Engineer: The target is lipoate--protein ligase from a Desulfurococcaceae archaeon, possibly a single domain: MSEALIICDEKKRVGGKIVKVCVKLRDDLVERVMISGDFFVDPAEKFEELLQELSCMRIRKDEVVTVVAELLKKKELEFSGVTTEDILEVLNKILQ

The starting antibody Fv, numbered sequentially along each chain, is: VH: QVQLQQSGAELVKPGASVKLSCKASGYTSTFYFYYWVKQRPGQGLEWIGEISNDDTITNFNEKFKSKATLTVDKSSSTAYMQLSSLTSEDSAVYYCTRNYPIFYWGQGTLVTVSA VL: DIQMTQSPASLSVSVGETVTITCRASENVEVGVAWYQQKQGKSPQLLVYAASILADGVPSRFSGSGSGTQYSLKINSLQSEDFGSYYCQHFNFDTSTFGGGTKLEIK

Predicted starting complex, target first:
Amino acid sequence: MSEALIICDEKKRVGGKIVKVCVKLRDDLVERVMISGDFFVDPAEKFEELLQELSCMRIRKDEVVTVVAELLKKKELEFSGVTTEDILEVLNKILQ
Amino acid sequence: QVQLQQSGAELVKPGASVKLSCKASGYTSTFYFYYWVKQRPGQGLEWIGEISNDDTITNFNEKFKSKATLTVDKSSSTAYMQLSSLTSEDSAVYYCTRNYPIFYWGQGTLVTVSA
Amino acid sequence: DIQMTQSPASLSVSVGETVTITCRASENVEVGVAWYQQKQGKSPQLLVYAASILADGVPSRFSGSGSGTQYSLKINSLQSEDFGSYYCQHFNFDTSTFGGGTKLEIK
């Protein structure tokens, strides 16, 4: 196995809310996507399930934004303080 | 809908080789792994190994590294496993699956090694 | 490489009872643990993944739990269709291992 890299970036909203995204990348494969920050999400249980699913996948980096977008939509999450577009923007920035 | 269609049962002699096939359909992603899993009669499941659909990544359970050869034909979405130097210990059902978590299992291929 | 020690190897129980099956990993599982049910003569079917996430269509009487080296599958109020074999599986990106299995039989 080659070495893995962890790449993170964040976005700060006007008014102080932050979303941080980290990606664990091995070669061209994303092994983990982590999403954190001081925002709120409902239902929190579904967000935890999403994070677990994102920890168990091997995804080509050029497909990751699409896959995460579909998972976010499928979980029917409501964010407060940040948006799903903010999360995807940070993720795309990490992988470009 | 994802489907994994495996080749039919094989009856083979000791010392021979056999090549099993697994055709994938219904995947929406362009990158995925085939798993191969062995189950002897009345026994548990054993992970043999994996191969990516573009043949760039292959990993084996060390126990099977000299027994099994994994290949893929990307254009037909078909994975193959060749089992060499067959003995009675190789008589089993062999499953082709998607990668973890295993939402989809092939129907299994029975291999019988008999003199 | 992580080994999964599954117990018990077999269990004879009655409909309506609650059953717990365990898997112990030889080291911390960092990525994933899944549970499968296999009926005689059939391919296995996924019950639980990521230790605790129930697969679509699986009855709520099934639940998974655990972290680190200890993982469990619980079946509440066992039904006649629940008899069969159960397997845990660990996943670590380049390797995977199944537990030895648990045969669940009607008493």

Analyst: All structures and effects here come from computation, not experiment.

Engineer: Tell me if VL V31K with VL G32K compromises predicted binding.

Analyst: It doesn't; it strengthens it, and this variant becomes the template. The pose shifts, and in CDR-L1 position 31 trades target C56 for Q52, while VL K32 reaches target S55, where glycine had no steady contact. VL A50 also meets target Q52, and VL F93 meets target R26. The broader footprint may explain the gain.

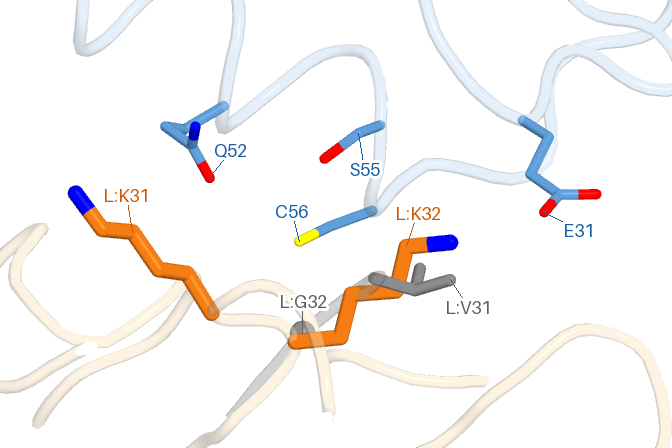
VL V31K and G32K near target E31, Q52, S55 and C56, with old side chains gray and overlaid on the new pose, new ones orange and target residues blue. In every panel, a dashed line is a polar contact in that particular model; some don't hold up in repeat predictions, and the text doesn't count them.

Engineer: Is modelled binding worse or better with VL K32Q and VL N92F?

Analyst: Worse. VL Q32 replaces lysine's packing against target S55 with a hydrogen bond to its backbone, and touches target C56. Position 92, in CDR-L3, has no steady contact either way. These contacts don't explain the loss.

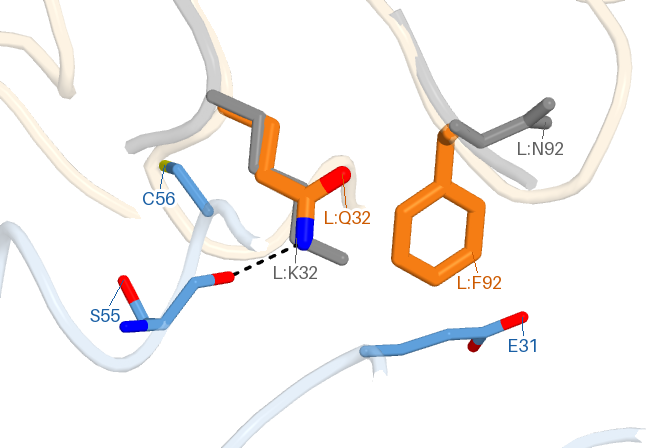
VL K32Q and N92F with target E31, S55 and C56.

Engineer: In the model, do VH F33L and VL F91Y tighten or loosen the complex?

Analyst: They loosen it, and the pose moves. In CDR-H1, leucine keeps target R58 but loses the phenylalanine's contact with target L29. In CDR-L3, tyrosine keeps target C56 but lets go of R58. Both phenylalanines may fit this patch better, though their effects can't be separated.

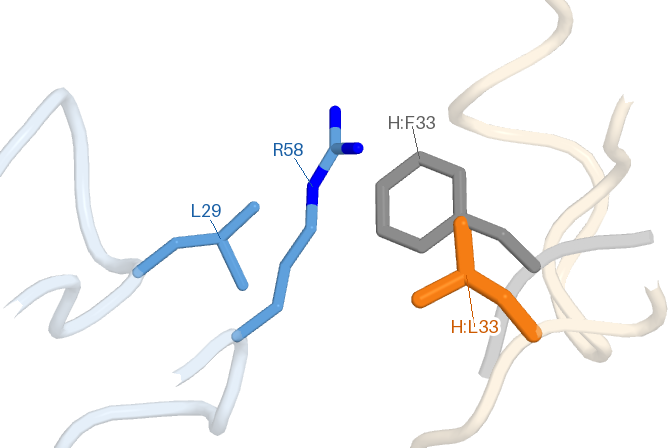
VH F33L with target L29 and R58.

Engineer: Should VH T30L with VH D54H be considered a predicted gain-of-binding variant?

Analyst: No, it loses a great deal of binding. In the template, VH T30 hydrogen-bonds to target E63, and VH D54 in CDR-H2 grazes target R60. The variant can't be placed reliably, so its contacts are unknown. Removing a hydroxyl near glutamate and an acid near arginine could both hurt.

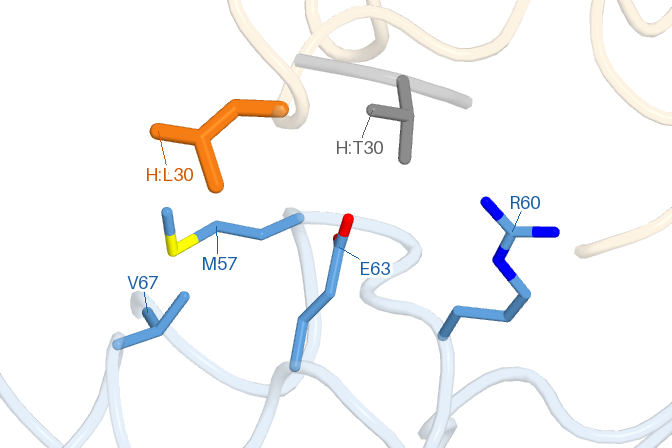
VH T30L overlaid on the earlier pose, with target M57, R60, E63 and V67.

Engineer: What consequence do VH E50Q and VH P101G have for computed binding?

Analyst: It becomes much weaker. VH E50 in CDR-H2 forms a salt bridge with target R58, which neutral glutamine only brushes. In CDR-H3, position 101 drifts from the edge of target C56 toward M57, and VH Y100 loses target C56. New hydrogen bonds from CDR-H1 don't compensate. The lost charge is a likely cause, although glycine may also slacken the loop.

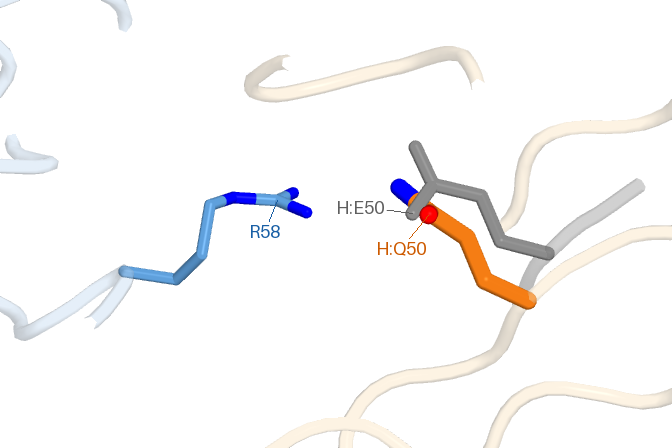
VH E50Q with target R58.

Engineer: Would swapping the template for the VH Y35D, VL I53R, VL D56E variant improve our hit?

Analyst: No, it's a predicted setback. In CDR-L2, arginine forms salt bridges with target E49 and E53, where isoleucine packed, but comes close to the like charge of target K75. VH 35 loses a light contact with target R58, and VL 56 one with target K74. Repulsion or those losses may outweigh the new bridges.

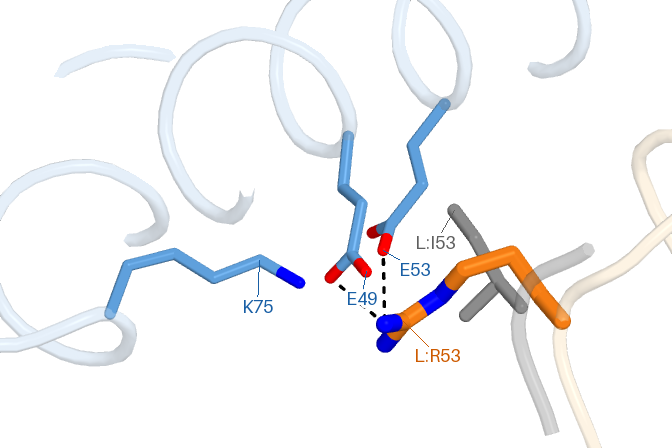
VL I53R with target E49, E53 and K75.

Engineer: Tell me if combining VH F31I, VH P101E and VL F91Y compromises binding.

Analyst: Yes, severely, in the prediction. VH F31 spans target L29 and R60, whereas isoleucine holds only R60. VH E101 lacks proline's faint touch on target C56, and VL Y91 again loses target R58. Thinner aromatic packing is a plausible cause, but no mutation is isolated.

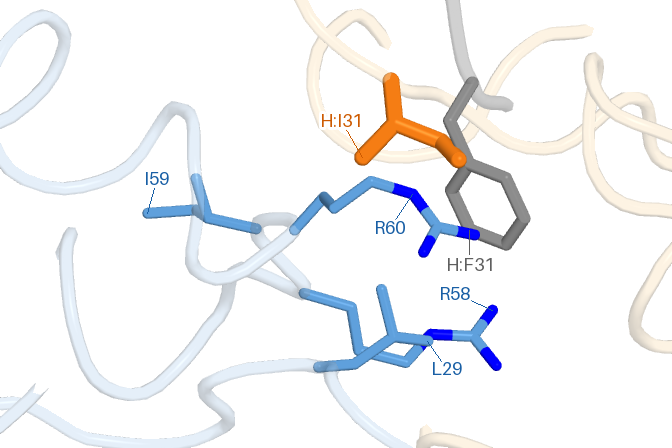
VH F31I with target L29, R58, I59 and R60.

Engineer: Is predicted binding worse or better with VH S29L, VH Y34F and VL F93Y?

Analyst: Better, and all three enter the template. VH L29 just reaches target E63 and V67, where serine had no steady contact, and VH T30 adds a backbone hydrogen bond to target E63. VH 34 stays off the interface. VL Y93 keeps phenylalanine's packing with target R26 and backbone bond to R58. CDR-H1 may sit better, but the credit can't be divided.

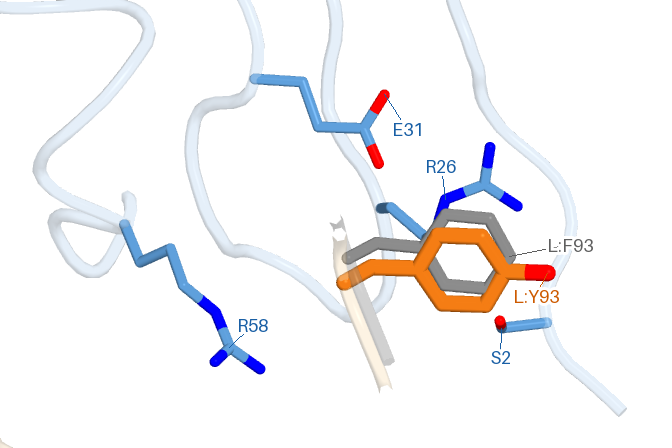
VL F93Y with target S2, R26, E31 and R58.

Engineer: Do VH L29A and VH Y100F tighten or loosen the modelled complex?

Analyst: Neither; it's about unchanged, so the template stays. Alanine gives up leucine's marginal contacts, the VH T30 backbone bond goes, and position 100 moves from target C56 to M57. Neither the leucine nor the tyrosine hydroxyl seems essential, unless the effects cancel.

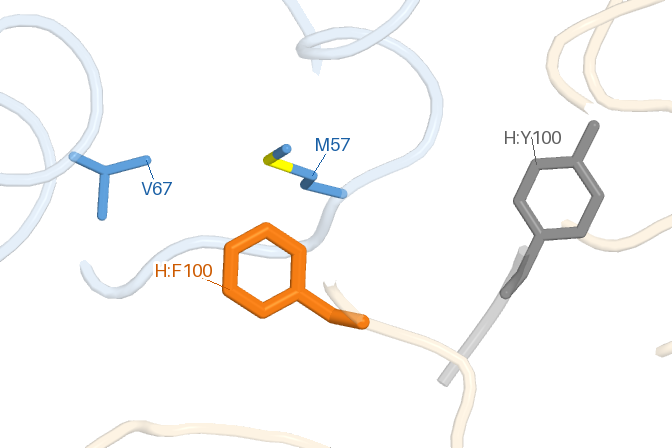
VH Y100F with target M57 and V67, the old binder overlaid on the new pose.

Engineer: Should VH T30W with VL A50I count as a gain-of-binding variant?

Analyst: No, it is predicted to lose binding. Tryptophan rests against target E63 and keeps the backbone bond, but forfeits threonine's side-chain hydrogen bonds to target R60 and E63. In CDR-L2, isoleucine extends alanine's contact with target Q52 to E53 and C56. The added bulk may not repay the lost polar bonds.

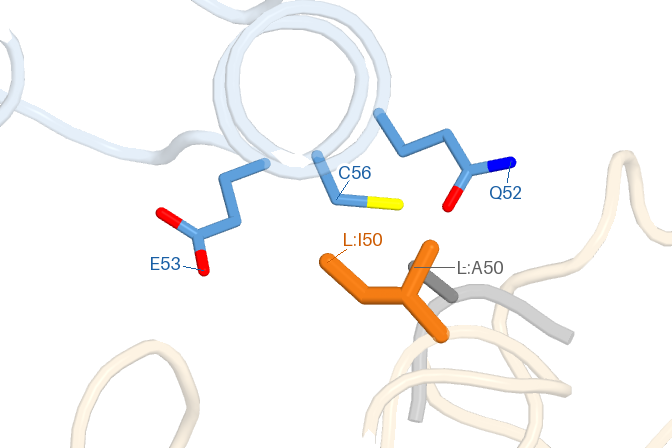
VL A50I with target Q52, E53 and C56.

Engineer: What do VH F31Y and VH I57Y do to predicted binding?

Analyst: It becomes far weaker. VH Y31 loses phenylalanine's packing against target L29 and R60 and merely skims E63. In CDR-H2, position 57 exchanges a slight contact with target L29 for one with R58. The site at VH 31 may have no room for a hydroxyl, though the other tyrosine could also be responsible.

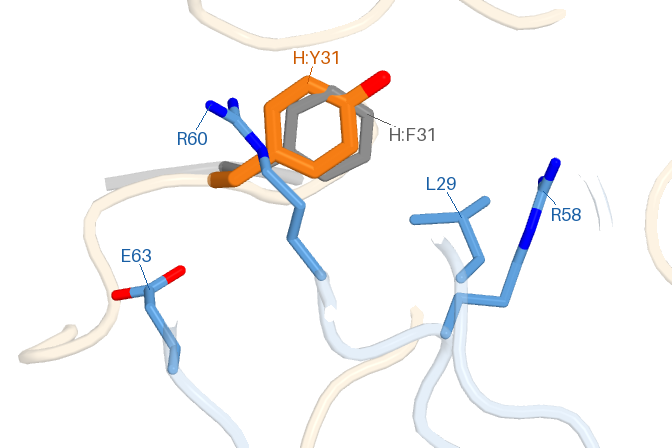
VH F31Y with target L29, R58, R60 and E63.

Engineer: Would replacing the template with the VH I102E, VL K31S variant improve our hit?

Analyst: Yes, a predicted improvement, and both mutations carry forward. VH 102 in CDR-H3 has no steady contact before or after. Serine only grazes target Q52, where lysine packed, and VL K32 now lies near the like-charged target K24. The contacts don't account for the gain.

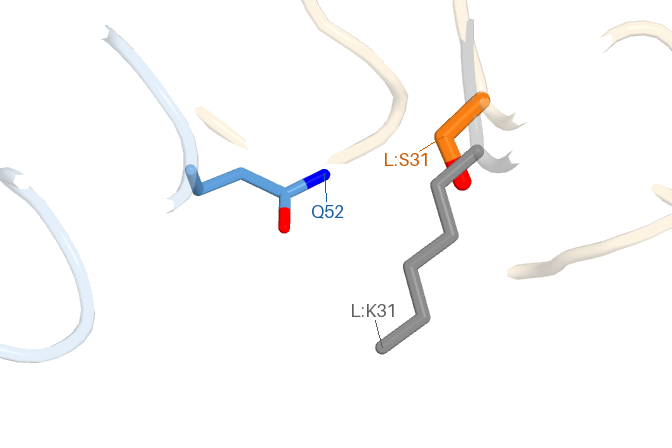
VL K31S with target Q52.

Engineer: Tell me if VH E50D with VH I57L compromises modelled binding.

Analyst: Yes, it does. Aspartate keeps the salt bridge to target R58, and leucine packs against target D27 and L29, where isoleucine hardly reached L29. However, VL I53 loses target Q52. The shorter acid may need a less favorable fit, but that is only an inference.

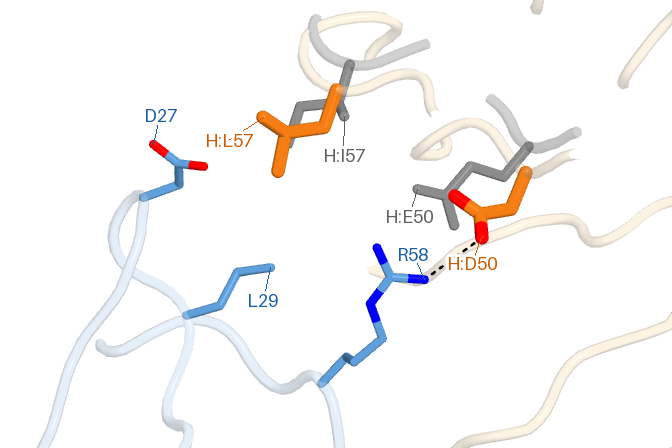
VH I57L and E50D with target D27, L29 and R58.

Engineer: Is computed binding worse or better with VL S52N and VL D56W?

Analyst: Worse. Position 52 in CDR-L2 brushes target Q52 either way. VL D56 forms a salt bridge with target K74 in this template, while tryptophan finds no steady partner. Losing that charge pair is the likelier cause.

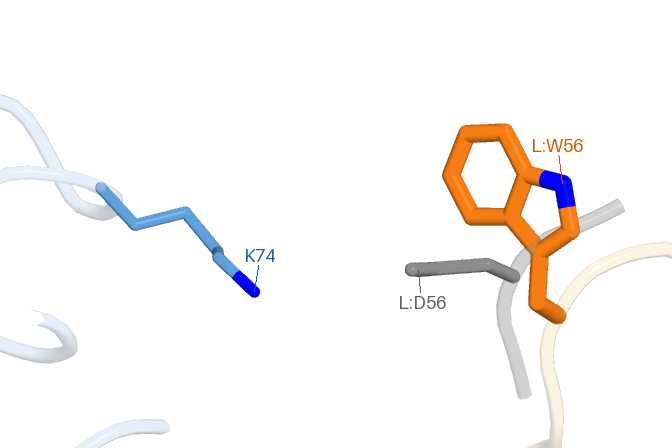
VL D56W with target K74.

Engineer: In the model, do VL S31D and VL D94S tighten or loosen the complex?

Analyst: They loosen it. Position 31 stays at the fringe of target Q52, while position 94 in CDR-L3 loses a slight contact with target R58. An acid near that arginine may help, but such faint contacts settle little.

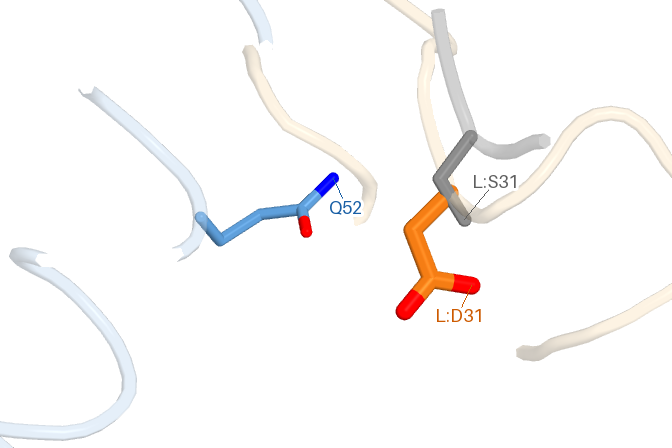
VL S31D with target Q52.

Engineer: Which design is best overall?

Analyst: The one carrying VH S29L, Y34F and I102E with VL V31S, G32K and F93Y. It is predicted to bind far better than the start, with a confidently modelled interface. Its sequence is: VH: QVQLQQSGAELVKPGASVKLSCKASGYTLTFYFFYWVKQRPGQGLEWIGEISNDDTITNFNEKFKSKATLTVDKSSSTAYMQLSSLTSEDSAVYYCTRNYPEFYWGQGTLVTVSA VL: DIQMTQSPASLSVSVGETVTITCRASENVESKVAWYQQKQGKSPQLLVYAASILADGVPSRFSGSGSGTQYSLKINSLQSEDFGSYYCQHFNYDTSTFGGGTKLEIK

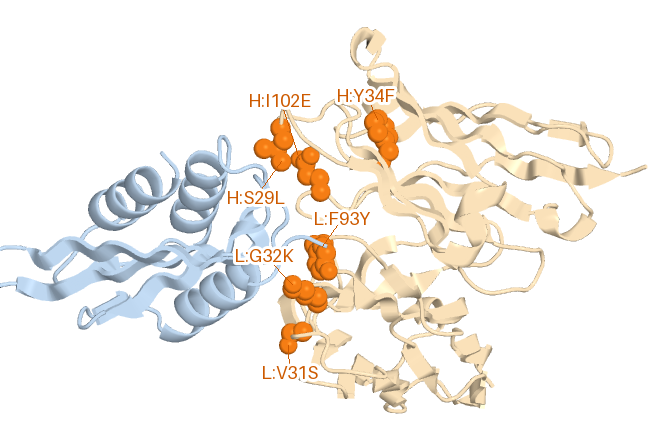
The whole final complex, with the target pale blue, the binder pale orange and side chains that differ from the start as orange spheres.

Engineer: What does this target want from a binder?

Analyst: The predictions favor surrounding target R58 with glutamate at VH 50, tyrosine at VH 35 and the backbone of VL Y93. They favor phenylalanines at VH 31 and 33 against target L29, R60 and R58, and threonine at VH 30 to hydrogen-bond with target E63. Around target C56 and M57, they favor phenylalanine at VL 91, lysine at VL 32 and an aromatic at VH 100. Along the target's helices, VL A50, Y49 and I53 cover Q52, E53 and E49, and VL D56 pairs with K74.

Since the mutations come in groups, the cautions are tentative: avoid neutralizing or shortening VH E50, adding bulk at VH 30, or replacing VH F31, VH P101, VL F91 or VL D56. Extra contacts alone don't ensure stronger predicted binding.